The target was the ATP synthase epsilon chain from Helicobacter pylori.

Target sequence: MALLKISVVVPEGEVYTGEVKSVVLPGVEGEFGVLYGHSNMITLLQAGVVEIETENQKEHIAINWGYAEVTNERVDILADGAVFIKKGSDDRDDAISRAKKLLEDASSDRLAVSSVLAKIESL

Starting nanobody, numbered sequentially along the chain: QVQLQESGGGLVQAGGSLRLSCAASGRSFNINGMGWYRQAPGKEREFVATIVLKRLTYYADSVKGRFTISRDNAKNTVYLQMNSLKPEDTAVYYCAAAEGLRRALGRRPEDVAYWGQGTQVTVSS

Structure prediction before any mutation:
């Protein structure tokens, strides 16, 4: 199975890099999935969660907005702000708190943001 | 191949303003970030500002609040509006372009794929 290379960068530095089975991106027109071999595109991302599936588990990266560049072998994300929420990490509760604040600041009190925040709470 | 052409440099009094322009020509479908560096005499070339695609901007601390970068994608041109200029802003200003989103911020010289020839900005006291 070919793995998809992923990079998530913010102006301050790198938030995540790795090889994954799949990525789900919060596109402005809706969530969409990326696997190895996806056609080339650059698209705008809205406030939401990037979901990545590794060999062992799903992991999550909250973003306030940004761009994704997708090619056959990789996904590169450049976001204005991002928070990696690592399952089982010592700082997981802090990461969830920072992710909630990032998403709250990215949008006013809208119903769509509350569903994303609920997802973050359940991680 | 991409060519970058700067314009707008010159001599200005301290407290004054200048606007630099950089037009990109040639095959530019991979250029996701464009921005500016500067090099004062006897110093290393340093990052000033960048704009990624249409919206994402980033500035060196020394110019925040005084300089504004913008982009006219229809003309494939990037502008640097420089206000409240100081003698320490005196330098050759270089347009810089980065290929791909991964390097688009262009914050390090090694991330830059294409450089312009440079335009002199001199701020007199």
């Amino acid at each position: 199975m070919a793995l998809l290379k992923i990079s998530v960068v913010v102006p301050e530095g790198e938030v995540y890099t790795g090889e994954v089975k799949s990525v789900v991106l919060p596109g402005v027109e809706g969530e969409f999935g990326v696997l190895y071999g996806h056609s080339n595109m650059i698209t705008l991302l809205q406030a939401g969660v990037v979901e990545i599936e590794t060999e062992n588990q799903k992991e999550h990266i909250a973003i306030n907005w940004g761009y994704a560049e997708v090619t056959n072998e990789r996904v590169d994300i450049l976001a204005d702000g991002a928070v990696f929420i690592k399952k089982g990490s010592d700082d997981r509760d802090d990461a969830i708190s920072r992710a909630k604040k990032l998403l709250e600041d990215a949008s006013s009190d809208r119903l769509a943001v509350s569903s994303v925040l609920a997802k973050i709470e359940s991680l | 191949q991409v060519q970058l052409q700067e314009s707008g440099g010159g001599l200005v009094q301290a407290g004054g303003s200048l606007r630099l322009s950089c037009a990109a020509s040639g095959r530019s479908f991979n250029i996701n970030g464009m921005g500016w560096y500067r090099q004062a005499p006897g110093k290393e070339r340093e990052f000033v500002a960048t704009i990624v695609l249409k919206r994402l901007t980033y500035y060196a601390d020394s110019v925040k609040g005084r300089f504004t970068i913008s982009r006219d994608n229809a003309k494939n041109t990037v502008y640097l509006q420089m206000n409240s200029l100081k003698p320490e802003d005196t330098a050759v200003y270089y347009c810089a372009a980065a290929e791909g989103l991964r390097r688009a911020l262009g914050r390090r010289p090694e991330d830059v794929a294409y450089w312009g020839q440079g335009t002199q900005v001199t701020v007199s006291s």

Every structure and every effect on binding described here came from computation, not from an experiment.

The first candidate made the edit L105→M in the nanobody's CDR3 loop, and it ranked far lower than the starting design, which served as the reference. L105 had rested against the target's P11 and L78, but with methionine there the nanobody could not be placed reliably on the target. Both side chains are hydrophobic, so the site may have depended on leucine's compact, branched shape.

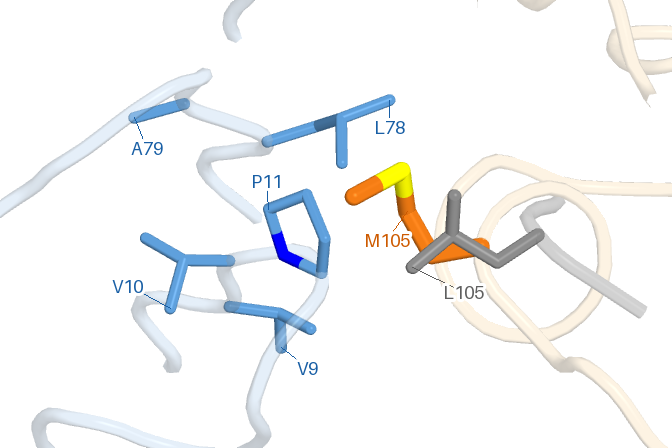
L105→M beside target residues V9, V10, P11, L78 and A79, with the old side chain in gray, the new one in orange and the target's residues in blue. Only one of the repeated predictions is pictured each time, with dashes for its possible hydrogen bonds; only those that persist from model to model count as bonds in the text.

R55→Q, in CDR2, left the ranking about where it was. Arginine had lain against W65 in a target loop, and glutamine did the same. Both have a run of methylene groups that can meet an aromatic ring, which suggested that the positive charge added little here. The edit was not carried forward.

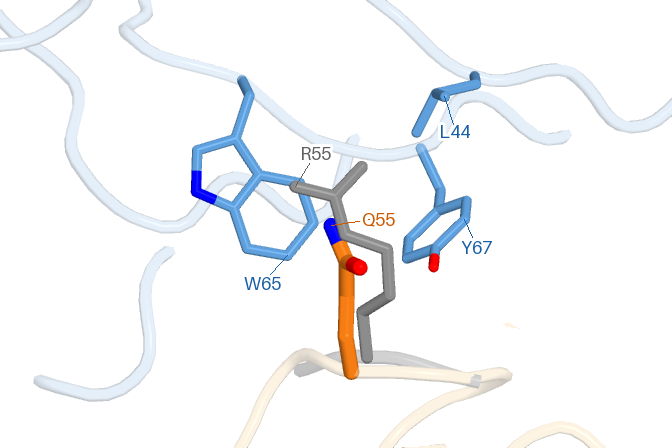
R55→Q with the target's L44, W65 and Y67.

With Y58→F, also in CDR2, the nanobody was predicted to bind far worse. The tyrosine had leaned on the target's P11, a common pairing of an aromatic ring with proline. Phenylalanine kept the ring and lacked only the hydroxyl, yet no dependable model of the complex emerged. The P11 contact alone did not explain so large a loss, and Y58 stayed.

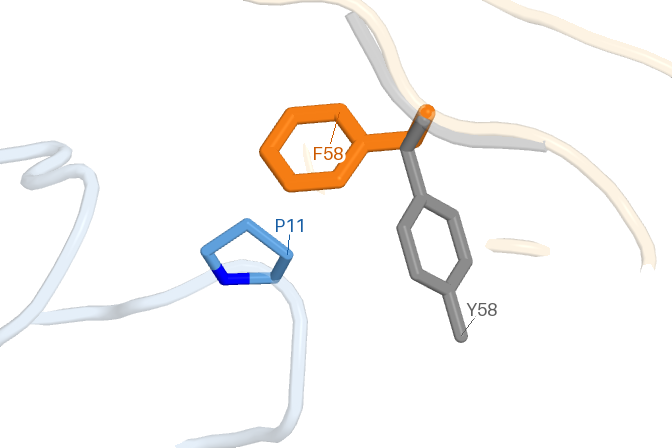
Y58→F laid onto the reference's pose, next to the target's P11.

The CDR3 edit R107→F ranked far below the reference. Arginine had donated a hydrogen bond to the backbone of the target's P11. A phenylalanine side chain cannot do that, and this candidate's position on the target was uncertain. The missing bond, the bulk of a rigid ring or both could have been responsible, and the arginine was retained.

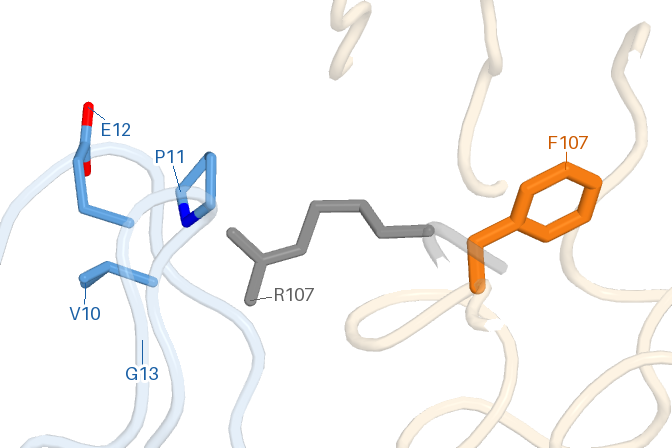
R107→F superimposed on the reference's pose, with target residues V10, P11, E12 and G13.

Next came L101→K in CDR3, which was predicted to bind much worse. L101 had nestled among the target's Y67, A68, E69 and L78, all on strands, while its backbone formed a hydrogen bond with E69. The lysine version had no clear binding arrangement. Although a positive charge near E69 might look attractive, the patch was largely nonpolar, and burying a charge there was probably costly. The starting design remained the reference.

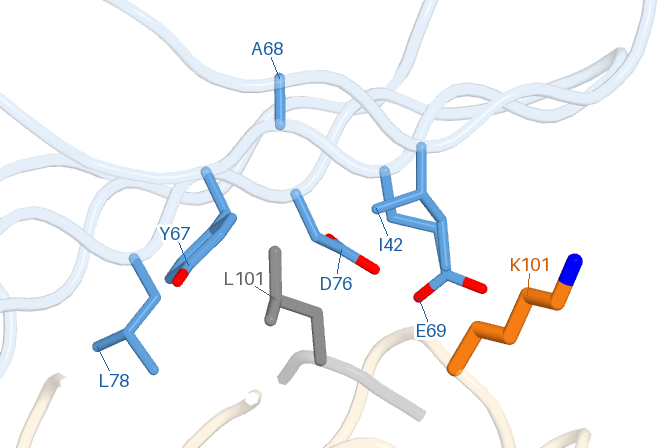
L101→K laid onto the reference's pose, among the target's I42, Y67, A68, E69, D76 and L78.

In CDR1, the edit N32→Y produced a candidate that ranked far higher. The short asparagine had only grazed the target's I42 and E69. Tyrosine settled against both and made a hydrogen bond to E69, while the nanobody's L56 lost a contact with the target's D80. The gain plausibly came from tyrosine's reach and mixed chemistry, with a ring to cover isoleucine and a hydroxyl suited to glutamate. This candidate became the reference.

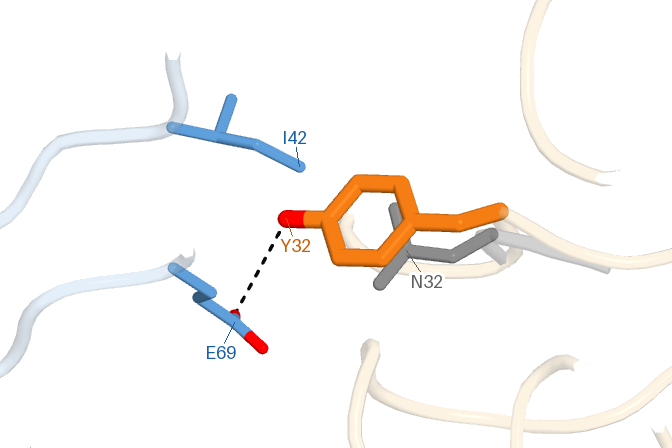
N32→Y alongside the target's I42 and E69.

On that background, L56→W in CDR2 was predicted to bind about as well as the reference. Leucine had touched the target's W65 and L78, and tryptophan kept both while extending to Y67, A79 and D80. A wider footprint thus brought no clear benefit, perhaps because the cost of fitting a large, rigid ring offset the extra packing. The reference kept its leucine.

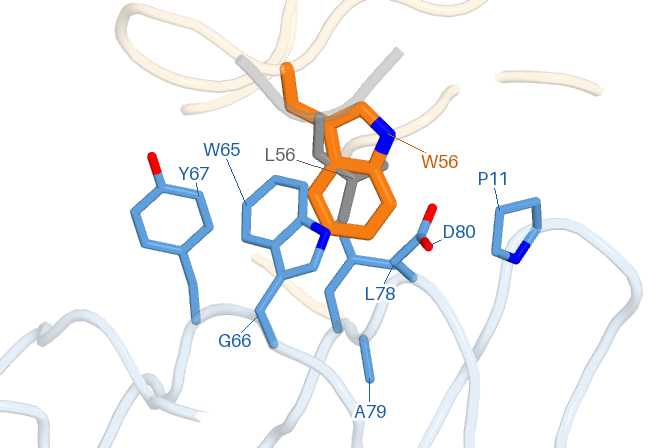
L56→W amid target residues P11, W65, Y67, L78, A79 and D80.

The candidate carrying L105→G in CDR3 ranked far lower and was set aside. Where leucine had pressed against the target's P11 and L78, glycine merely brushed V9 and L78. The nanobody's L56 regained its contact with the target's D80, but that did not compensate. Removing the side chain likely left a gap and loosened the loop. Together with the methionine result, this suggested that position 105 needed both hydrophobic bulk and a particular shape.

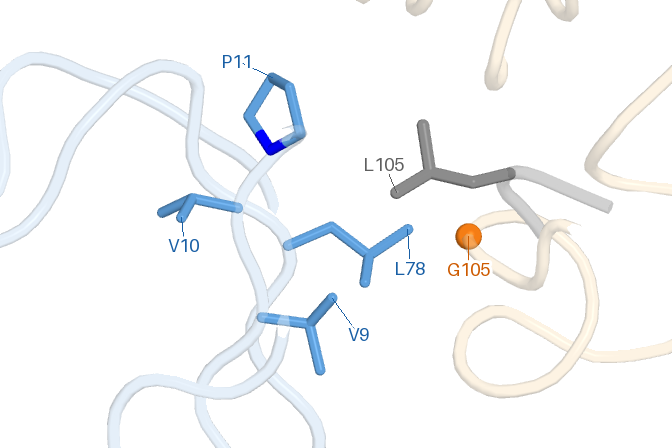
L105→G near the target's V9, V10, P11 and L78.

V52→I lengthened a CDR2 side chain by one carbon, and the result was predicted to bind worse. Valine and isoleucine both sat against the target's L78, so the contacts offered no direct explanation. One possibility was that valine already filled the available space. V52 was kept.

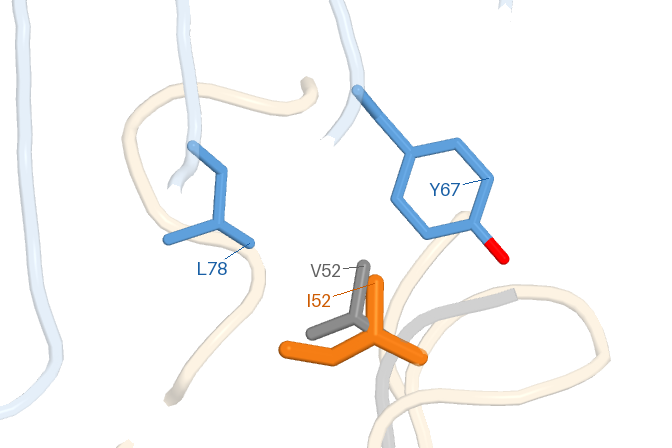
V52→I with target residues Y67 and L78.

One position along, L53→M also ranked lower than the reference. Leucine had been in contact with the target's I42 and Y67, and methionine met the same pair, while the nanobody's L56 picked up the target's D80. With its partners unchanged, methionine may have suffered from its flexibility, since a mobile chain gives up more freedom when it is held against a surface. The edit was dropped.

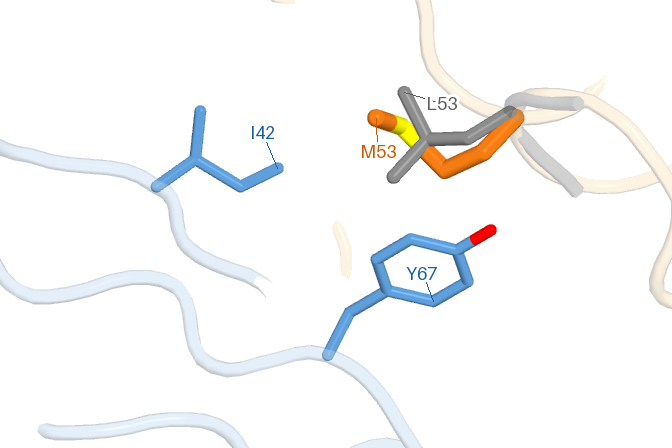
L53→M beside the target's I42 and Y67.

Back in CDR1, Y32→A was predicted to bind worse. Tyrosine's packing against the target's I42 and E69 disappeared along with its hydrogen bond to E69, and alanine found no lasting contact of its own. Elsewhere, the nanobody's R107 stopped packing against the target's P11. Like the original asparagine, alanine seemed too short to engage this part of the target, and Y32 remained.

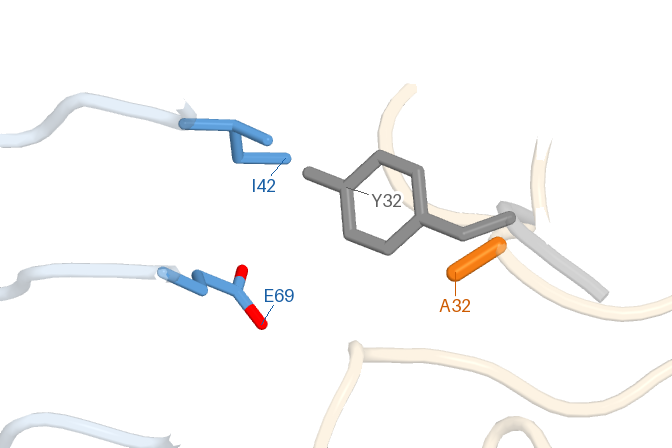
Y32→A shown with target residues I42 and E69.

The CDR2 edit L53→F ranked higher than the reference. Phenylalanine lay against the target's I42 and Y67, just as leucine had, and the nanobody's L56 gained a contact with the target's D80. That contact had also appeared with the lower-ranking L53→M, so it was unlikely to explain the improvement. More probably, a flat, rigid ring fitted against isoleucine and tyrosine better than either aliphatic chain. F53 joined Y32 in the new reference.

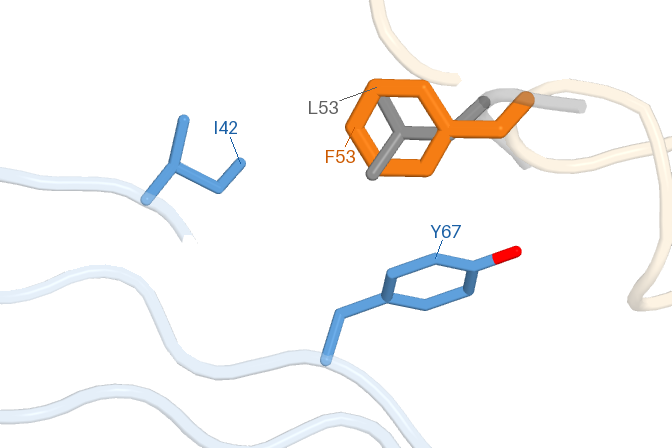
L53→F next to I42 and Y67 of the target.

Building on it, L56→M in CDR2 was predicted to bind better. Leucine had by then been touching the target's P11, W65, L78 and D80. Methionine kept W65 and L78 and exchanged the others for Y67 and A79. The effects spread to other nanobody residues: Y58 gained a hydrogen bond to the target's D80, R102 stopped packing against the target's R74, and R107 lost its bond to the target's P11 backbone.

A slender, flexible chain may have reached across this patch more comfortably than leucine or tryptophan, although tryptophan had been tried without F53. The benefit could not be divided between methionine's own packing and the shifts around it. This candidate took over as the reference.

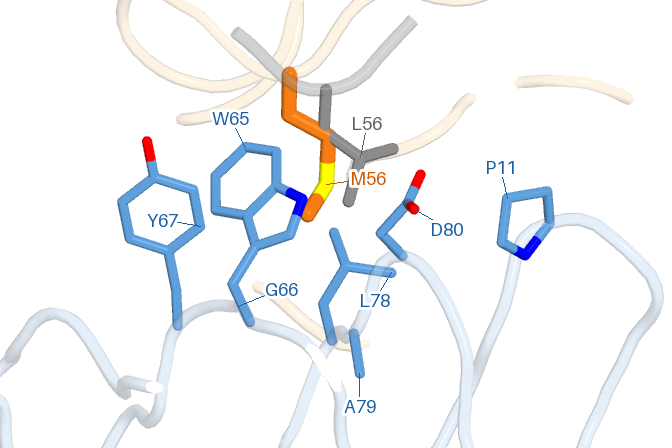
L56→M among the target's P11, W65, Y67, L78, A79 and D80.

L105→D put an acidic residue into CDR3, and the candidate ranked far lower. Leucine had still been covering the target's P11 and L78, whereas the aspartate version yielded no trustworthy bound structure. A carboxylate would have had to shed water to meet those nonpolar side chains, with little in return. Leucine stayed, having outranked flexible, tiny and charged replacements alike.

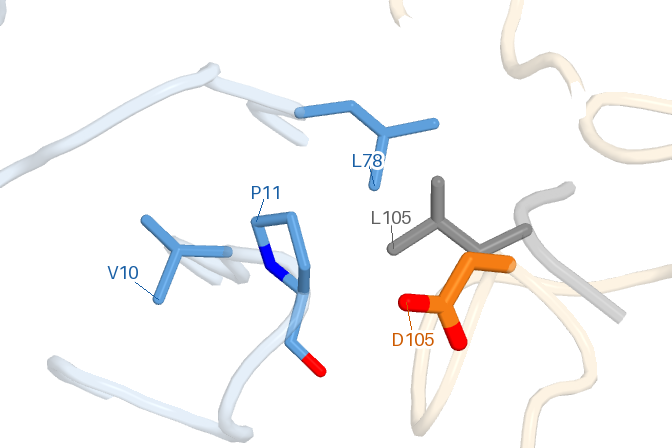
L105→D with the target's V10, P11 and L78.

With Y58→D in CDR2, the nanobody was predicted to bind far worse. The reference's tyrosine had rested on the target's P11 and hydrogen-bonded to D80, but with aspartate the binding geometry could not be pinned down. Loss of the ring and repulsion from D80 were both plausible causes. Since phenylalanine had also fared badly, the position appeared to need ring and hydroxyl together, and the edit was not kept.

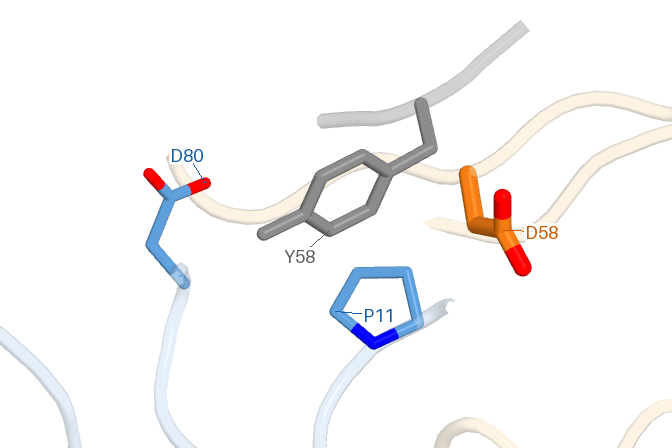
Y58→D beside target residues P11 and D80.

The best design overall was therefore the one combining N32→Y, L53→F and L56→M. It ranked far higher than the starting nanobody, and its interface was predicted with confidence.

Final nanobody: QVQLQESGGGLVQAGGSLRLSCAASGRSFNIYGMGWYRQAPGKEREFVATIVFKRMTYYADSVKGRFTISRDNAKNTVYLQMNSLKPEDTAVYYCAAAEGLRRALGRRPEDVAYWGQGTQVTVSS

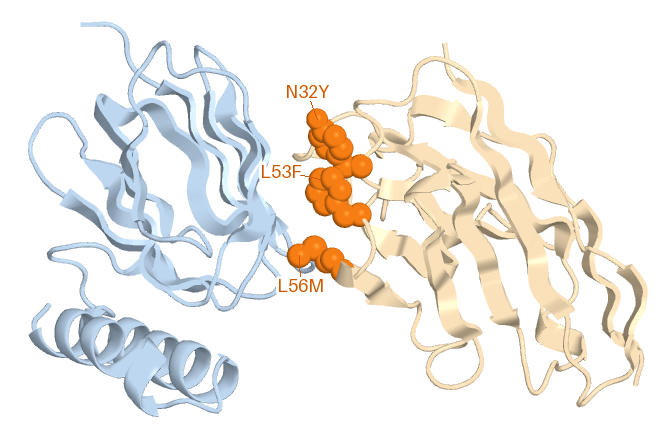
The whole final complex, with the target in pale blue, the nanobody in pale orange and the side chains that differ from the start as orange spheres.

Against this target, the predictions favored a binder that covered the strand residues I42, Y67 and L78 and the loop residues P11 and W65 with well-fitted hydrophobic side chains, while offering hydrogen bonds to the acidic E69 and D80. Tyrosines at nanobody positions 32 and 58 did both jobs, the first at the target's I42 and E69 and the second at its P11 and D80. Elsewhere in CDR2, the preferred residues were a small valine at 52, an aromatic ring at 53 and a flexible methionine at 56, while position 55 accepted either arginine or glutamine. In CDR3, the predictions favored leucines at 101 and 105, both against the target's L78, and arginine over phenylalanine at 107, even though its hydrogen bond was absent from the final model.

They argued against putting a charge at nanobody positions 58, 101 or 105, removing the hydroxyl at 58, or shrinking 32 or 105. Extra bulk was no guarantee of a higher rank, as isoleucine at 52 and tryptophan at 56 showed. Nor were hydrophobic residues interchangeable: replacing leucine with methionine improved predicted binding at 56, weakened it at 53 and weakened it greatly at 105.